Engineer: The target is a dinitrogenase iron-molybdenum cofactor biosynthesis protein from bacteria: MKIAIPVDEKTLESNVCVSFGRTPYFLIYDVETKESIFIDNSAATSTGGAGIKAAQIIVDNKASALLTPRLGANAADVLKPAEIKIYKTATTSAKNNIDAFIDGKLPLLDEFHAGFHGHGGN

The starting design is a 64-residue minibinder: SFFFNLTQKEIREIREIFRPLEEIAYALRYEIEKNPGSELAETLEKIYKEVEMILGDLLYILEN

Backbone model:
Amino acid sequence: MKIAIPVDEKTLESNVCVSFGRTPYFLIYDVETKESIFIDNSAATSTGGAGIKAAQIIVDNKASALLTPRLGANAADVLKPAEIKIYKTATTSAKNNIDAFIDGKLPLLDEFHAGFHGHGGN
Amino acid sequence: SFFFNLTQKEIREIREIFRPLEEIAYALRYEIEKNPGSELAETLEKIYKEVEMILGDLLYILEN
């Protein structure tokens, strides 16, 4: 089972990146082998559509789950049809979120952000 | 679907604004979970929802 995590640095000691689509790297962690790879996120420097483009990168790298602090609705529309389960991070540490995921302690992410329209007034 | 034409400097600066707000959101979740259902937790949940709305708007700027 491979999980994806947006990270600020190419190390397990990294913080989770605040923006899924603009993260400089994705950590791909294999839960069974405990191996890590780091991939460059080419969407990070895109002028627009970074969330959708980053989501396609995750699909192409065959992750089964994504750990992220939040996620936009457009990115979710790419990930969910690919059967990628999305979990909400609990802390800023990538390593601590991996440990929490393995322990079954991370909740599924159940809200996706659509932006400004339709949300100001409730 | 295109709102913003961000430079790399603007992306970096918005990420630096975003990160301390996210840390506040995590701290609020931690305090809420200490005493779930309490009056304090209910009040903090309202504050948390407001912070998450701001973070969602910042995310929209960064990713669209």
């Amino acid at each position: 089972m491979k999980i994806a995590i947006p990270v600020d640095e190419k190390t397990l000691e990294s913080n989770v990146c605040v923006s899924f689509g603009r993260t400089p790297y994705f950590l791909i962690y294999d839960v069974e082998t405990k191996e890590s790879i780091f991939i460059d996120n080419s969407a990070a420097t895109s002028t627009g559509g970074a969330g959708i483009k980053a989501a396609q990168i995750i699909v192409d790298n065959k992750a089964s789950a994504l750990l992220t602090p939040r996620l936009g609705a457009n990115a979710a529309d790419v990930l969910k049809p690919a059967e990628i389960k999305i979990y909400k991070t609990a802390t800023t540490s990538a390593k601590n979120n991996i440990d929490a995921f393995i322990d079954g302690k991370l909740p599924l992410l159940d809200e996706f952000h659509a932006g400004f329209h339709g949300h100001g007034g409730n | 679907s295109f709102f913003f034409n961000l430079t790399q400097k603007e992306i970096r600066e918005i990420r630096e604004i975003f990160r301390p707000l996210e840390e506040i959101a995590y701290a609020l979740r931690y305090e809420i979970e200490k005493n779930p259902g309490s009056e304090l937790a209910e009040t903090l949940e309202k504050i948390y929802k407001e912070v998450e709305m701001i973070l969602g708007d910042l995310l929209y700027i960064l990713e669209n």

How does it sit?

Analyst: Every structure and binding outcome here is a computed prediction, not a measurement. Two binder helices lie across a site made mostly of loops. The first meets target V18 and R22 and reaches T89 through T92. The second covers target R70, L71 and A114 through F116, ending beside S19 through R22.

Engineer: That is our baseline. Binder E63 hydrogen-bonds to target S19 and the backbone of F20 and G21, and contacts A50 and G51. Does E63->V make the binder less effective?

Analyst: Yes, it is predicted to be less effective, so E63 stays. The variant cannot be placed reliably, but valine has no side-chain oxygens to accept hydrogen bonds, which probably explains the loss.

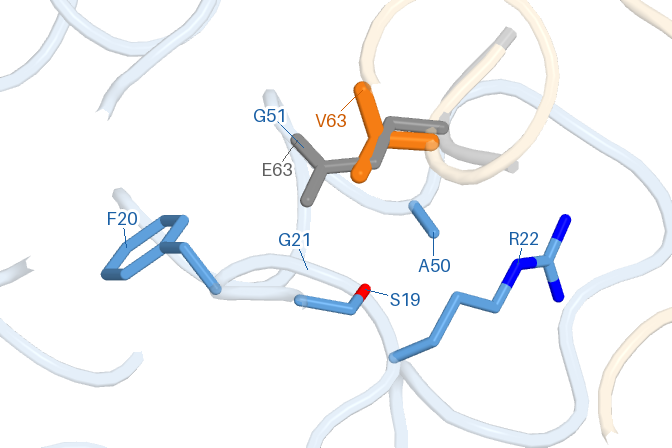
E63->V, with the old side chain gray, the new one orange, and target S19, F20, G21, A50 and G51 blue. Each close-up shows one of several predicted models, with close polar atoms joined by dashes; the text counts only contacts that most of the models share.

Engineer: Binder Y26 rests on target A90 through T92 and hydrogen-bonds to T89 and the T91 backbone. Will Y26->M let it engage more strongly?

Analyst: No, about as strongly in the prediction. Methionine lies against the same stretch without those hydrogen bonds, suggesting that covering this surface is enough. A tie leaves the baseline unchanged, so the edit is set aside.

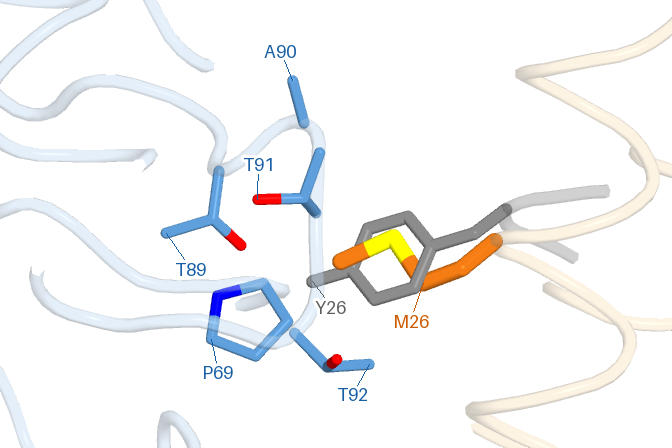
Y26->M beside target T89 through T92.

Engineer: Binder Q8 touches target T45 and hydrogen-bonds to its backbone. How does the Q8->T candidate stack up against the baseline?

Analyst: Roughly level on predicted binding. The shorter threonine makes no lasting contact, and binder M53 leaves target H119. Both contacts seem dispensable.

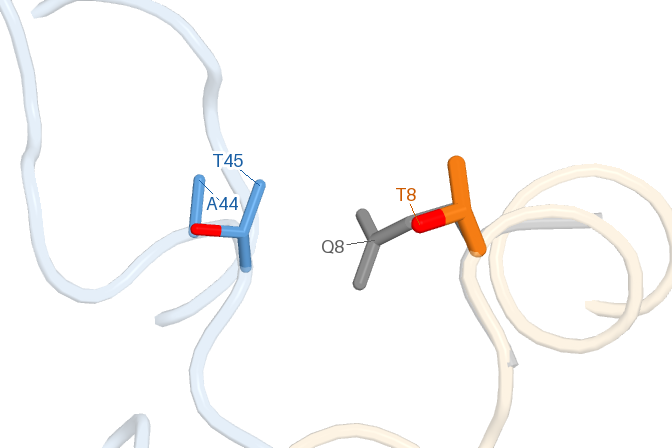
Q8->T near target A44 and T45.

Engineer: Binder L59 nestles against target S19, R70 and L71. Does L59->M improve or worsen binding?

Analyst: Neither; the prediction looks neutral. Methionine keeps target R70 and L71 and trades S19 for H113. Binder Y60 and E63 lose their packing against target A114 and G51, respectively. A flexible hydrophobic chain apparently substitutes adequately for leucine.

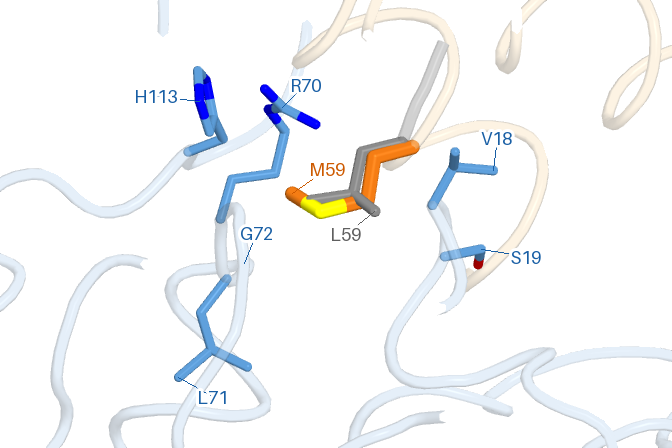
L59->M among target S19, R70, L71 and H113.

Engineer: Back at binder Q8, with its hydrogen bond to target T45, does Q8->S impair binding?

Analyst: No, predicted binding is left intact. The pose is too uncertain to describe, but as with threonine, the outcome suggests that glutamine's reach is unnecessary.

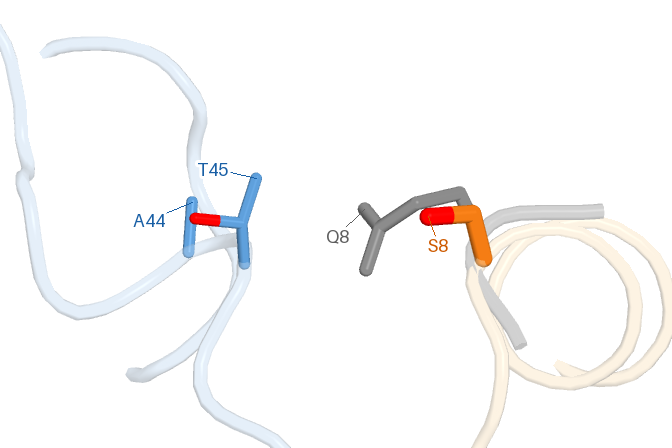
Q8->S near target A44 and T45.

Engineer: Binder F2, in the opening loop, leans on target G48. Does F2->Q render the binder less effective?

Analyst: No, it is modelled as equally effective. Glutamine finds no stable partner, so the ring's contact with that glycine probably contributes little.

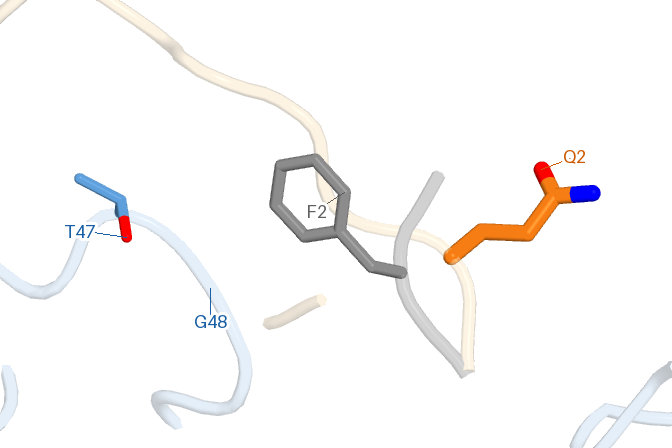
F2->Q beside target T47 and G48.

Engineer: Binder Y60 lies along target A114, G115 and F116. Will Y60->F give stronger engagement?

Analyst: No, the expected strength is about the same. Phenylalanine keeps those contacts, though binder M53 loses target H119. The ring probably does the work, with little help from the hydroxyl.

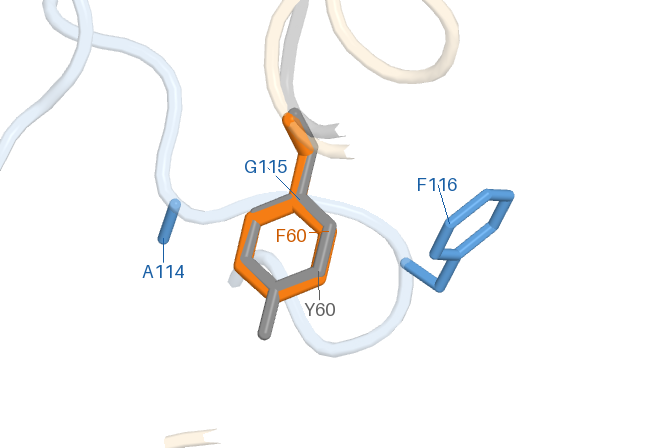
Y60->F against target A114, G115 and F116.

Engineer: Binder I11 sits against target R22. How does I11->V compare with the baseline?

Analyst: Roughly level, as computed. Valine still reaches target R22, although binder E52 loses its salt bridge to target K88. A smaller branched side chain seems sufficient here.

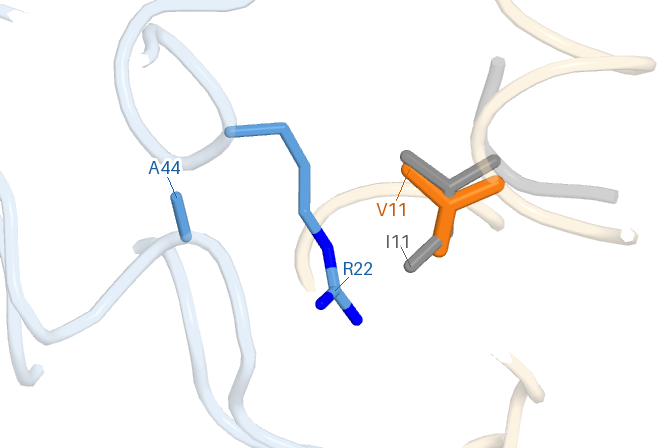
I11->V with target R22 and A44.

Engineer: Binder M53, on the second helix, touches target H119. Can you tell me whether M53->T improves or worsens binding?

Analyst: Neither, by prediction. Threonine has no consistent contact, and packing also lapses between binder E22 and target R70, and binder Y60 and target A114. Contact with target H119 again looks optional.

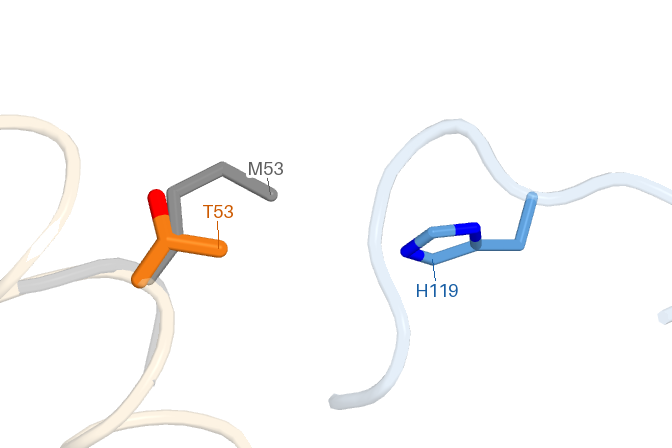
M53->T near target H119.

Engineer: Binder G56 only grazes target H113. Does G56->T impair binding?

Analyst: No, binding is expected to hold. Threonine adds bulk where there is no side chain, but without a dependable pose I cannot say how it is accommodated.

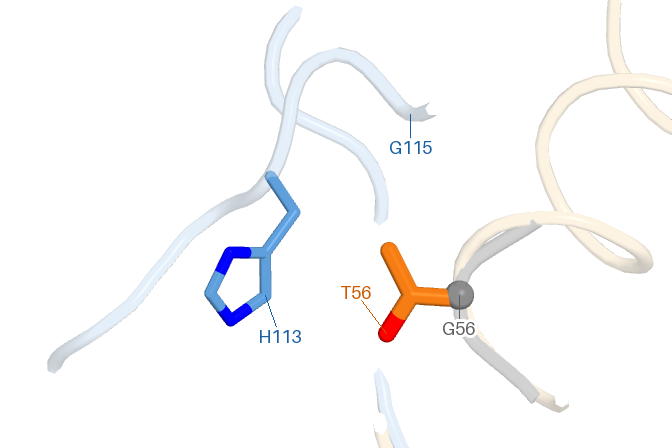
G56->T beside target H113 and G115.

Engineer: Take binder L59 again, against target S19, R70 and L71. Does L59->Y make the binder less effective?

Analyst: No, it is predicted to be equally effective. The placement is uncertain, so contacts cannot explain why the ring is tolerated. Neither replacement offers an advantage over leucine, and the starting design remains the baseline.

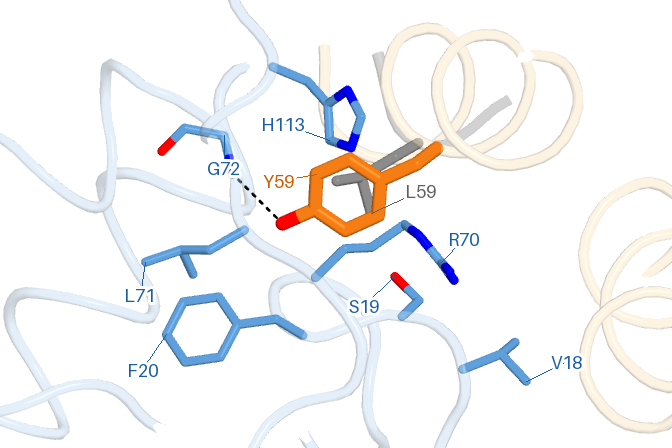
L59->Y among target S19, R70, L71 and H113.

Engineer: Binder R15, on the first helix, forms a salt bridge with target D8. Will R15->M let the binder engage more strongly?

Analyst: Yes, more strongly in the prediction, and this candidate becomes the baseline. Methionine settles against target V18, S19 and R22, and binder L62 gains packing against target R22. Binder E22 loses its packing with target R70, binder E52 its bridge to target K88, and binder M53 its contact with target H119. The likely reason for the gain is that an uncharged, hydrophobic chain suits the valine and avoids placing a positive charge beside the target's arginine.

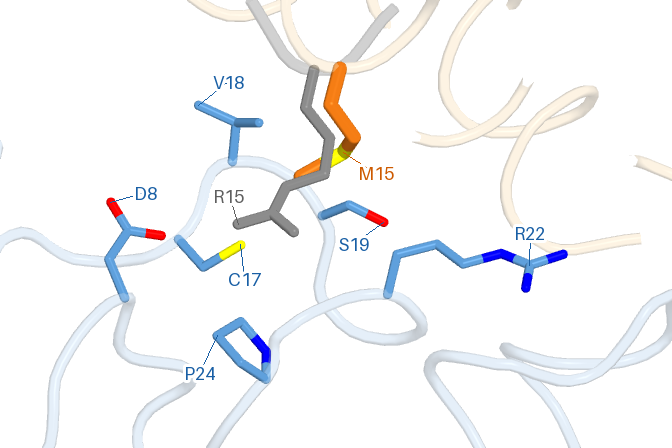
R15->M with target D8, V18, S19 and R22.

Engineer: In this baseline, binder F2 has no lasting target contact. How does F2->I stack up?

Analyst: Roughly level on modelled binding. Isoleucine makes none either, which fits a loop position that contributes little whether polar or hydrophobic.

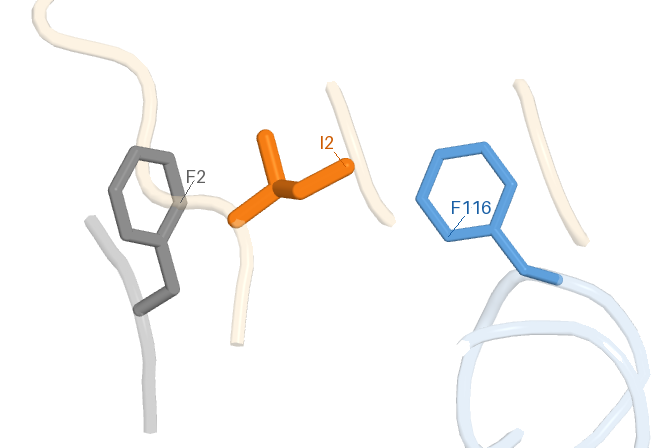
F2->I near target F116, with the old binder laid onto the new pose.

Engineer: Binder E22 touches target V18 and forms a salt bridge with R70. Does E22->Q improve or worsen binding?

Analyst: It improves predicted binding and joins M15 in the baseline. Glutamine still touches target V18 and now hydrogen-bonds to R70, while binder E52 regains its bridge to target K88. Since binder E52 already pairs with target R70, a second negative charge may be unnecessary, and a neutral amide should be easier to bury beside valine.

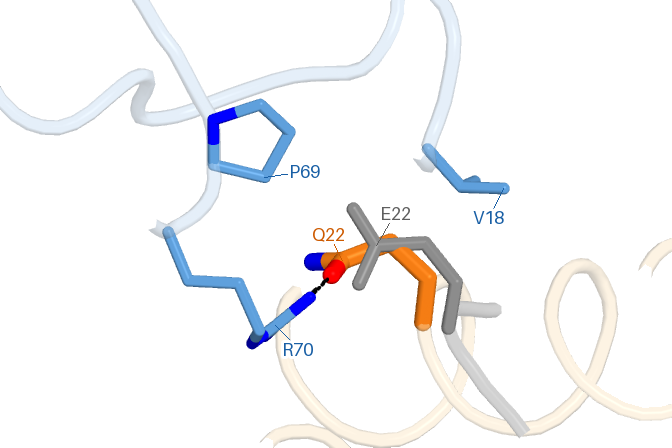
E22->Q beside target V18, P69 and R70.

Engineer: Binder Y26 still covers target A90 through T92, with hydrogen bonds to T89 and T91. Does Y26->W impair binding?

Analyst: Yes, predicted binding is impaired, so tyrosine stays. Tryptophan covers that stretch and adds target P69, but loses the hydrogen bonds. Binder M15 also leaves target V18, and binder F18 trades target R70 for S19. Methionine gives up the same bonds without penalty, albeit in an earlier baseline, so the likelier cause is the bulky ring disturbing how the first helix sits.

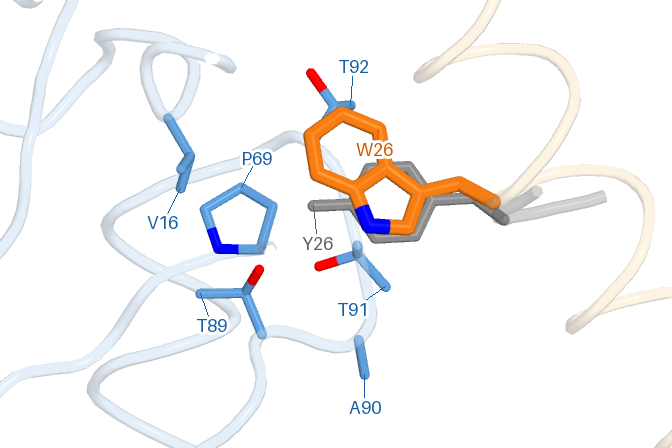
Y26->W against target P69 and T89 through T92.

Engineer: Binder F18 presses against target V18 and R70. Does F18->M render the binder less effective?

Analyst: No, it is predicted to be far more effective, and M18 enters the baseline. Methionine keeps only target V18, but other contacts appear: binder M15 meets target R22, binder R19 forms a salt bridge with target D8, and binder Y26 rests against target T89. Meanwhile binder S1, F3 and L6 release target N74, G49 and T47, respectively. Replacing a rigid ring with a slimmer, flexible chain may let the whole first helix seat better.

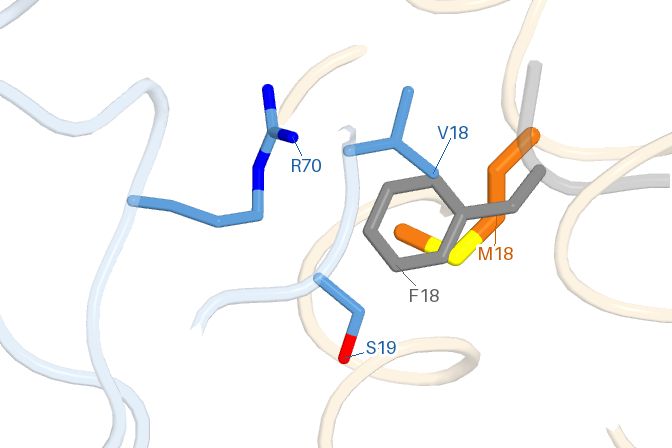
F18->M beside target V18, S19 and R70.

Engineer: Binder M53 now has no stable partner on the target. Will M53->G strengthen engagement?

Analyst: No, computed strength is about the same. Glycine makes no lasting contact either. It tends to destabilize helices, but no cost shows in this comparison, and the side chain seems unimportant to the interface.

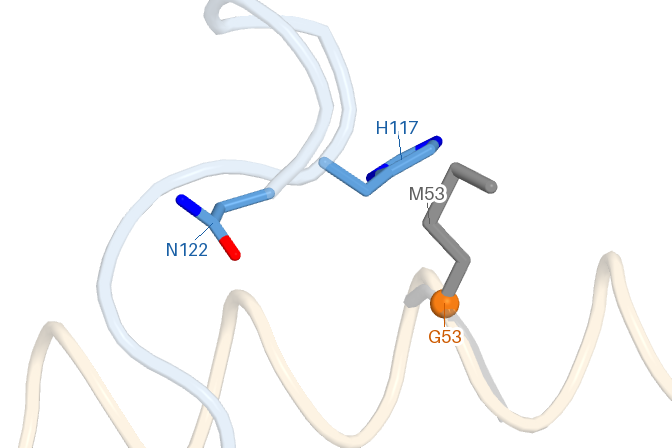
M53->G with target H117 and N122.

Engineer: Binder E52 forms salt bridges with target R70 and K88. Where does E52->T stand against the baseline?

Analyst: Roughly level in predicted binding. Threonine merely brushes target R70 and H113. However, binder Y48 now hydrogen-bonds to target K88, binder Q22 meets target P69, and binder E63 gains a backbone hydrogen bond with target G51. These may offset the lost bridges, or the bridges may be worth little.

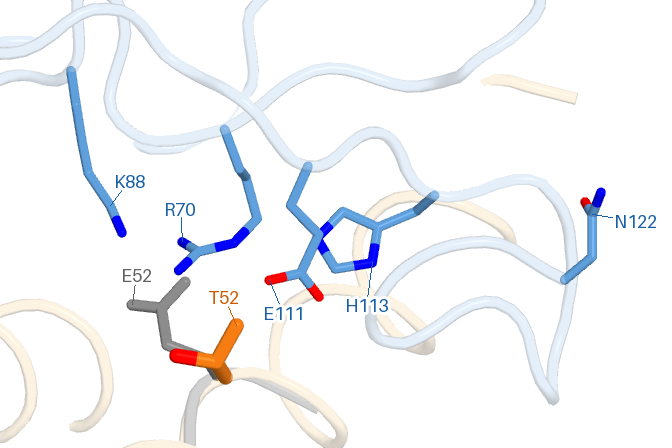
E52->T near target R70, K88 and H113.

Engineer: Binder E23 scarcely reaches target T92. Does E23->D improve or worsen binding?

Analyst: Neither; it is predicted to be neutral, so E23 stays. Aspartate gains a hydrogen bond to target T92, but that may only replace a comparable bond to water.

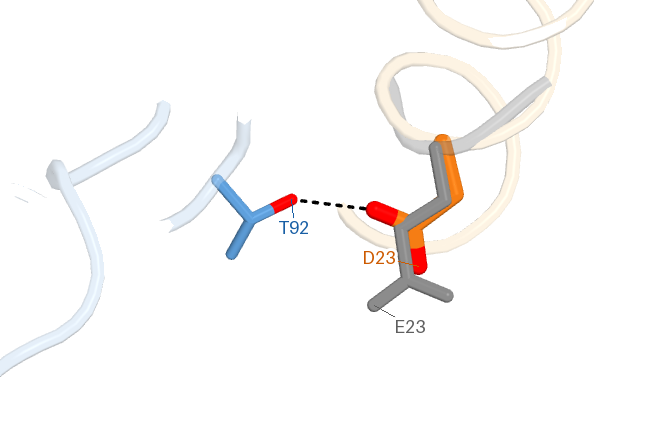
E23->D beside target T92.

Engineer: Which design ranks best overall?

Analyst: The one carrying R15->M/F18->M/E22->Q, predicted to bind far better than the start, with a confidently modelled interface: SFFFNLTQKEIREIMEIMRPLQEIAYALRYEIEKNPGSELAETLEKIYKEVEMILGDLLYILEN

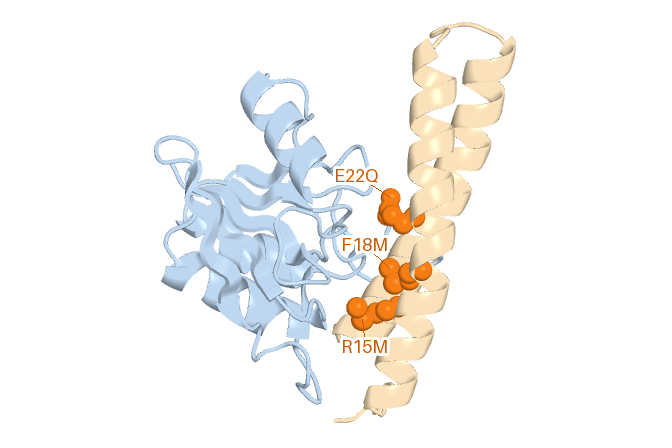
The whole final complex, with the target pale blue, the binder pale orange and the side chains of R15->M/F18->M/E22->Q as orange spheres.

Engineer: What does this target want from a binder?

Analyst: The predictions favor flexible, uncharged side chains around target V18: methionine at binder positions 15 and 18, and glutamine at 22 to hydrogen-bond with target R70. Each helps as a single edit on the preceding baseline, with position 18 giving the largest step. At 15 and 22, the neutral residue outranks one that forms a salt bridge.

They also favor keeping binder E63 for its hydrogen bonds to target S19 through G21, and tyrosine at binder position 26 along target T89 through T92, where methionine also serves in the starting design. Binder L59 and Y60 supply packing against target R70 and L71 and around F116, and both accept similar hydrophobic side chains. Binder positions 2, 8, 11, 23, 52, 53 and 56 appear indifferent to the replacements tried.

The predictions argue against valine at binder position 63, tryptophan at 26 and phenylalanine at 18. An added contact alone is no assurance of a gain; what seems to count is whether the side chain lets the rest of its helix fit the target.